# A nanobody at the surface of a DUF2716 protein

The starting design was a 121-residue nanobody that rested mainly through its CDR3 loop on the target, a DUF2716 domain-containing protein from Actinomycetes.

Starting nanobody: EVQLVESGGGLVQAGGFLRLSCELRGSDSGLRSMAWFRQAPGKEREFVAGMSFSTLYAEFVKGRFTISRDNAKSTVYLQMSSLKPEDTAIYFCARSLVYLNSPLEAVYDYWGRGTQVTVSS

Target: MPSVTVDLRPIFAARSHLGFAAGANAVNSLTLLSLVRTLEPDTSLVVLDWQHQMYRFWPHRFACLPDPQWQTEVFPTGDYYIFLTEDMSTGTFGHPWEKTLCVFGEPLVSSLVPLLTSWPPTKRSNQ

Numbering ran sequentially along each chain, with no antibody scheme. All structures and binding outcomes were computed predictions, not measurements.

In CDR3, V98, L100 and V107 covered a largely nonpolar helical patch formed by target S29, L30, L32 and L33. Binder L97 lay against target V36, Y99 against target P66, P103 against target T122, and L104 against target S118 and W119. Target R37 formed a salt bridge with binder D109 and hydrogen bonds with the binder backbone at A106 and V107. Each round edited the best design so far, called the parent sequence.

## CDR3 and the target loop around P66

Carrying S96I and Y99I in round 1, the modelled complex appeared far less stable than that of the parent sequence. Binder S96 had grazed target L33, and Y99 had rested on target P66. The variant had no reliable pose, and the loss could not be assigned to either isoleucine alone.

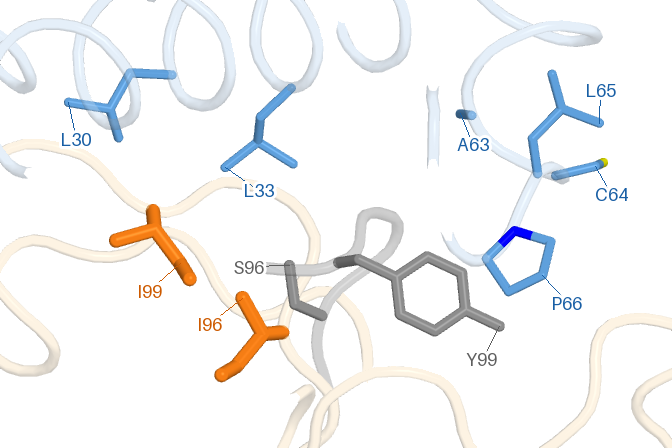
S96I and Y99I overlaid on the parent pose near target L33 and P66, with old side chains gray, new ones orange and target residues blue. These views use one predicted model apiece and draw its polar contacts as dashes; some don't hold up in repeat predictions, and the text doesn't count them.

The Y99F variant of round 2 was predicted to bind far worse and could not be placed with confidence. Phenylalanine lacks only the hydroxyl of tyrosine and keeps a ring that could lie against target P66, so that contact did not explain the result.

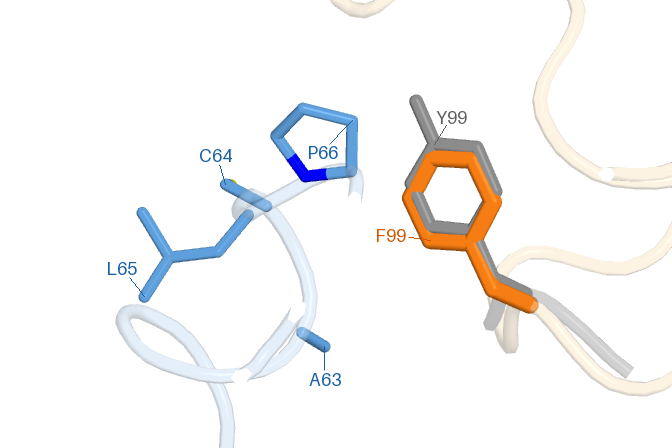
Y99F overlaid on the parent pose, beside target A63 through P66.

## The salt bridge to target R37

Round 3 made D109W, which was computed to be strongly unfavorable. The binder's aspartate had paired with positively charged target R37, whereas tryptophan is bulky and neutral. Losing that pairing may have been why no dependable pose emerged.

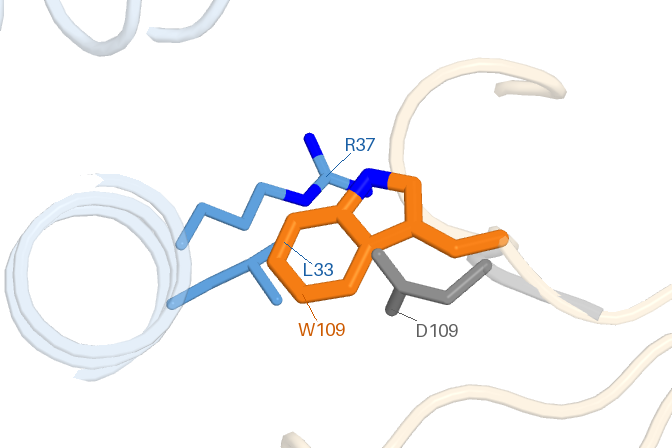
D109W overlaid on the parent pose, near target L33 and R37.

After D109P in round 4, predicted binding was greatly reduced, again without a settled pose. Proline restricts the backbone and offers no charge to target R37. Two very different replacements had fared alike, suggesting that the carboxylate mattered.

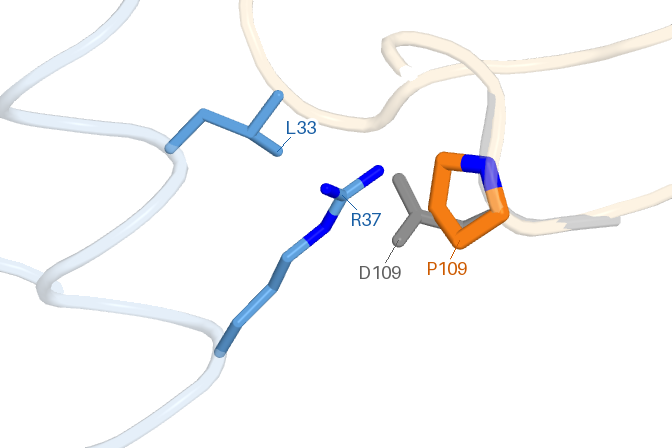
D109P overlaid on the parent pose, near target L33 and R37.

## The helical patch and its surroundings

With V98P and L100R in round 5, the binder was expected to bind far less strongly. V98 had nestled against target L32 and L33, and L100 against target S29 and L30. No convincing pose remained. Proline may have distorted the loop, or arginine may have brought charge onto a greasy surface, but this round could not separate the two.

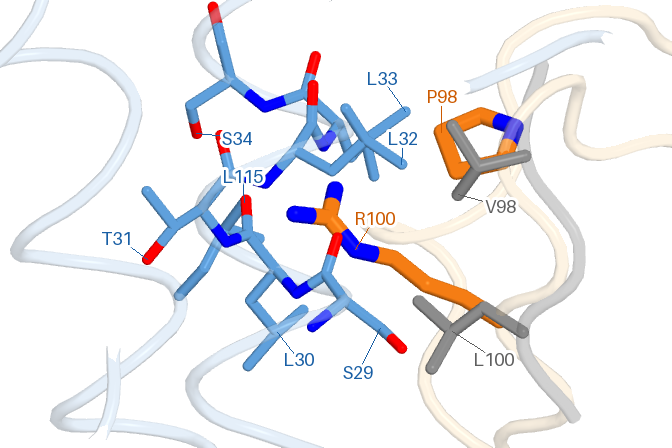
V98P and L100R overlaid on the parent pose, against target S29, L30, L32 and L33.

Carrying F53T and P103I in round 6, the modelled complex appeared less stable. In CDR2, F53 had brushed target P66, D67 and P68, while the smaller threonine kept no lasting contact. Binder P103 had rested on target T122, while isoleucine only skimmed target P120 and K123. Either loss of packing could have contributed.

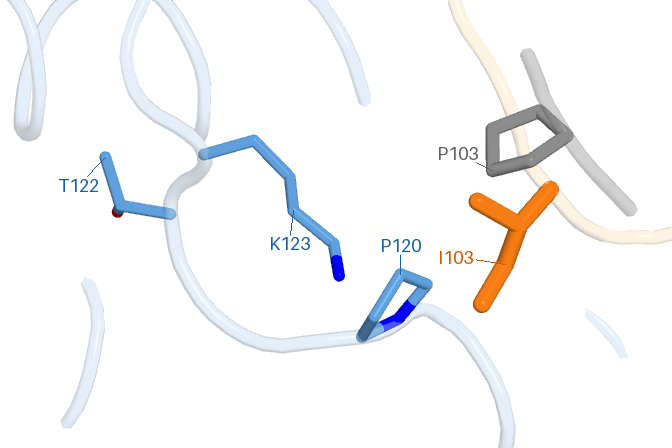
P103I near target P120, T122 and K123.

The L100Q variant of round 7 was predicted to bind far worse, with no reliable placement. This replacement isolated the leucine that had lain against target S29 and L30. Glutamine is similar in size but polar, so the site probably needed a nonpolar side chain.

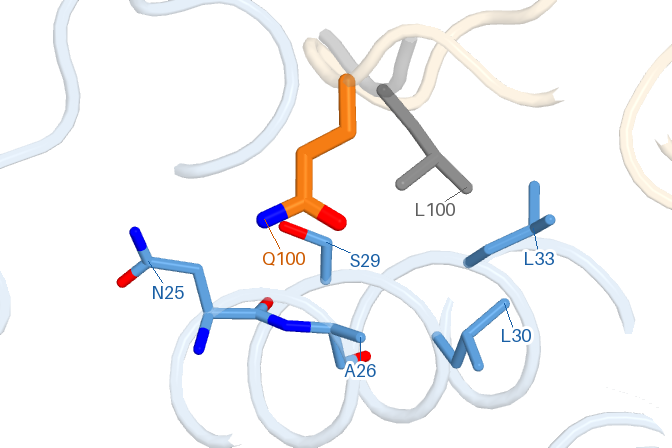
L100Q overlaid on the parent pose, near target A26, S29 and L30.

Round 8 combined L56P and S96Q, a pair computed to be strongly unfavorable. Binder L56 had made no consistent contact, and S96 had only grazed target L33. Such sparse contacts did not explain why the variant lacked a credible pose, though either replacement could have altered a loop's shape.

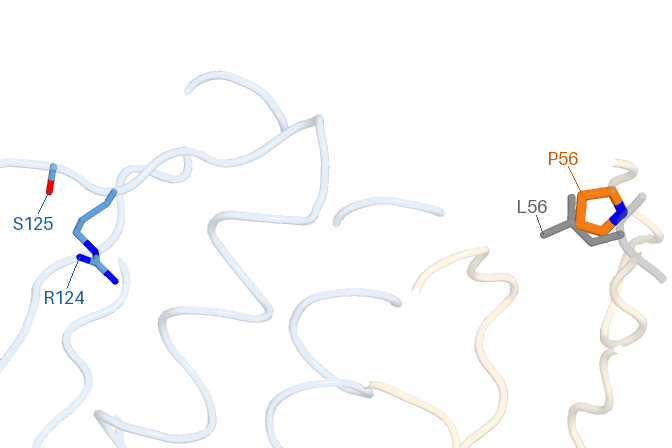
L56P near target R124 and S125.

After S96T in round 9, predicted binding improved, and this variant became the parent sequence. Threonine touched target L33 only lightly, as serine had, so no new contact explained the gain. It keeps the hydroxyl and adds a methyl group, which may have steadied CDR3 with little extra bulk.

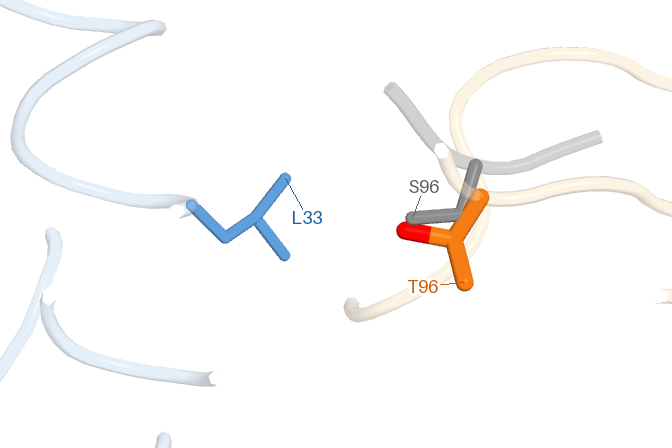
S96T beside target L33.

## CDR1, CDR2 and the flanks of CDR3

With T55P in round 10, the binder was expected to bind about as strongly as the parent sequence. Neither residue at this CDR2 position held a lasting target contact, which probably accounted for the tolerance. The replacement was not kept.

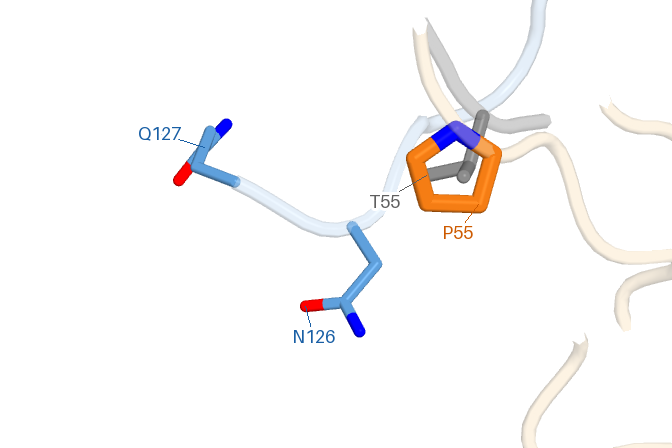
T55P near target N126 and Q127.

Carrying R32Y and L104N in round 11, the modelled complex appeared far less stable. In CDR1, R32 had hydrogen-bonded to the backbone of target A63, C64 and L65 and leaned on C64, whereas tyrosine merely brushed A63. Binder N104 gained a hydrogen bond to target S118 but lost the leucine's packing against S118 and W119. Arginine suits backbone carbonyls and leucine suits an aromatic face, so both replacements were plausible causes.

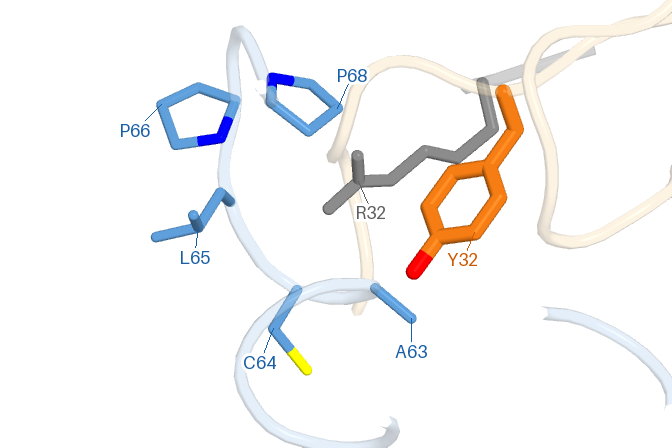
R32Y beside target A63, C64 and L65.

The Y108F variant of round 12 was predicted to bind far worse and had no trustworthy pose. Binder Y108 had made only glancing contact with target R37, too little to explain the drop. Its hydroxyl may have supported the nanobody's own loop structure.

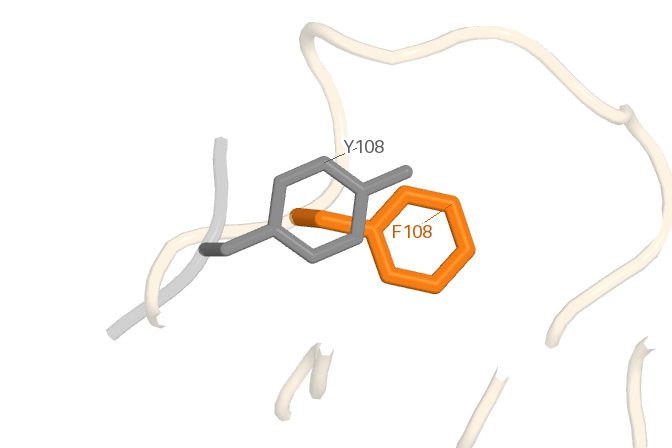
Y108F, with no target residue close enough to be drawn.

Round 13 paired L56M with E59L, with essentially no computed effect. Binder position 56 lacked a steady contact before and after, while L59 just reached target R124, which glutamate had not engaged. Both sites seemed peripheral, and neither replacement was carried forward.

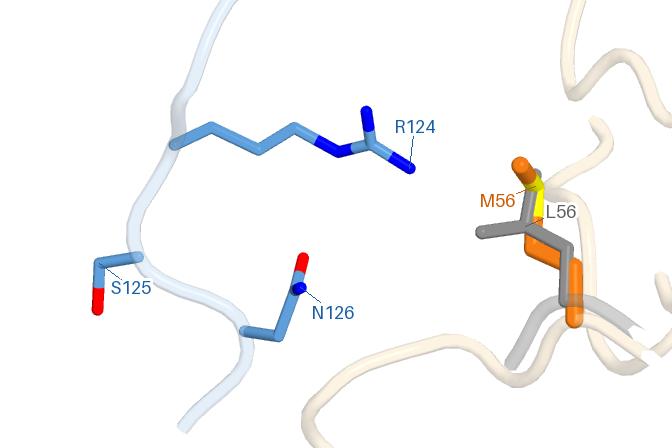
L56M near target R124, S125 and N126.

## CDR3 along the target helices

After Y99L and S102T in round 14, predicted binding improved, and both joined S96T in the parent sequence. In the previous parent, Y99 had lain against target P68, hydrogen-bonded to the backbone of target P66, and used its own backbone to bond with target N25 and S29. Leucine kept only the P68 packing and the N25 bond. Binder T102 grazed target W119, as serine had.

Elsewhere, binder S29 gained packing against target C64, and binder V107 against target L33, a contact also seen at the start. Binder R32 lost its bond to the target C64 backbone. The gain may have come from a small resettling of the interface, but neither replacement could be credited alone.

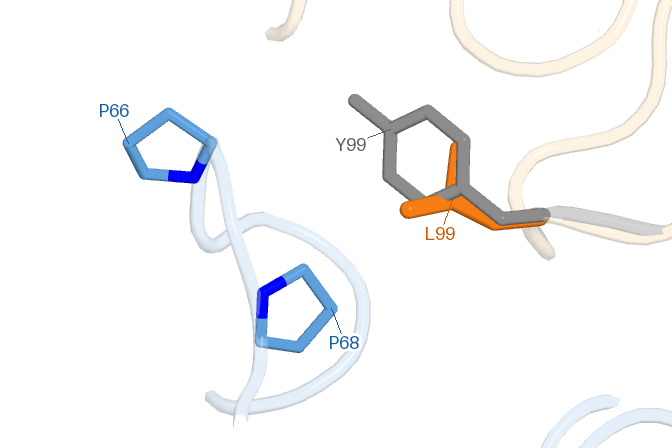
Y99L beside target P66 and P68.

With Y57M and L100K in round 15, the binder was expected to bind far less strongly, and its pose became uncertain. Y57 had made no regular target contact, whereas L100 had fitted against target A26, S29 and L30. Charged lysine was the likelier cause, in keeping with the glutamine and arginine variants, although Y57M was never tested alone.

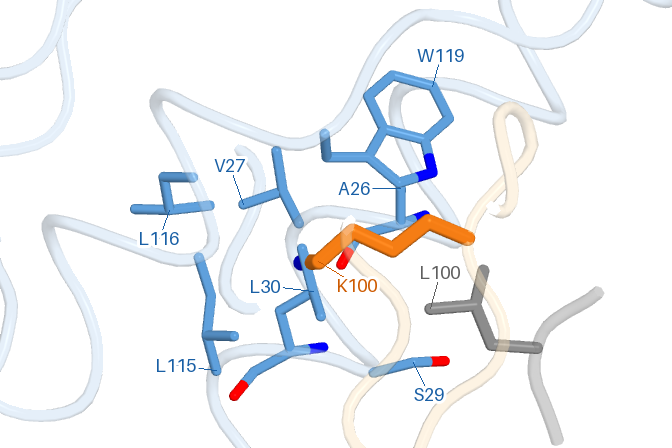
L100K overlaid on the parent pose, near target A26, S29, L30 and W119.

Carrying L97E and V107F in round 16, the modelled complex appeared far less stable, with no dependable pose. In the parent sequence, L97 had brushed target A63, while V107 had sat against target L33 and bonded through its backbone to target R37. Phenylalanine may have crowded that site, or the glutamate's charge may have disturbed the loop.

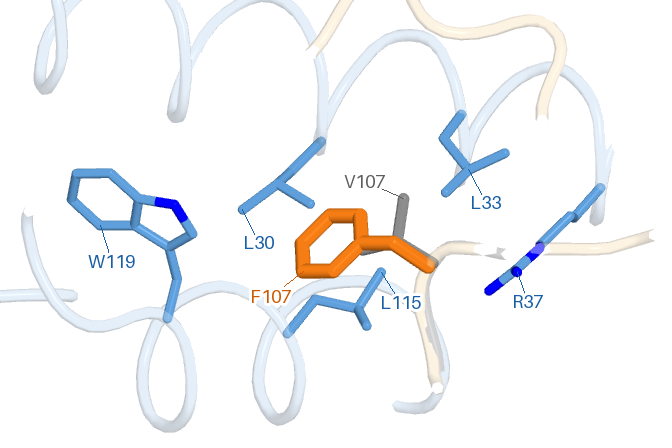
V107F overlaid on the parent pose, near target L30, L33 and R37.

## The interface as a whole

The best design came from round 14. It carried S96T, Y99L and S102T and was predicted to bind far better than the start, with a confidently modelled interface.

Final nanobody: EVQLVESGGGLVQAGGFLRLSCELRGSDSGLRSMAWFRQAPGKEREFVAGMSFSTLYAEFVKGRFTISRDNAKSTVYLQMSSLKPEDTAIYFCARTLVLLNTPLEAVYDYWGRGTQVTVSS

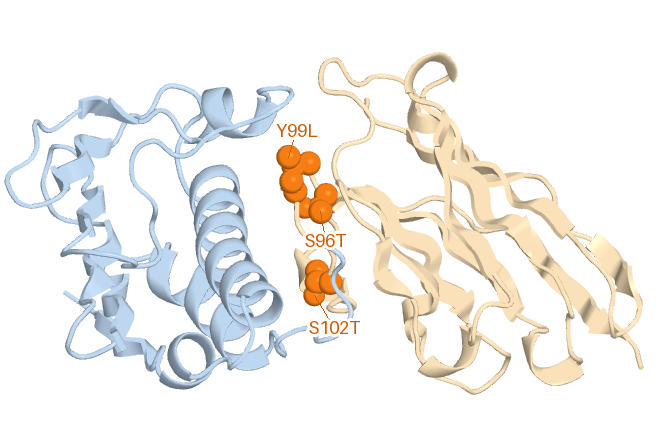
The whole final complex, with the target pale blue, the binder pale orange and the side chains changed by S96T, Y99L and S102T as orange spheres.

The predictions favored aliphatic CDR3 side chains against the target's helices: V98 on S29, L32 and L33, L100 on A26, S29 and L30, L104 on L115, S118 and W119, and V107 on L33. Polar contacts framed this core. Binder D109 and the backbone of A106 and V107 held target R37, while binder R32 bonded to the target backbone at A63 and L65. Single replacements most directly supported a nonpolar residue at binder position 100 and an acidic one at 109.

The models also favored threonine at binder position 96 and, alongside T102, leucine at 99 against target P68. CDR2 tolerated T55P and the L56M and E59L pair, though binder L56 ended up resting on target R124. The predictions argued against polar or charged residues at 100, against removing the charge at 109, and against assuming that phenylalanine could stand in for tyrosine at 99 or 108.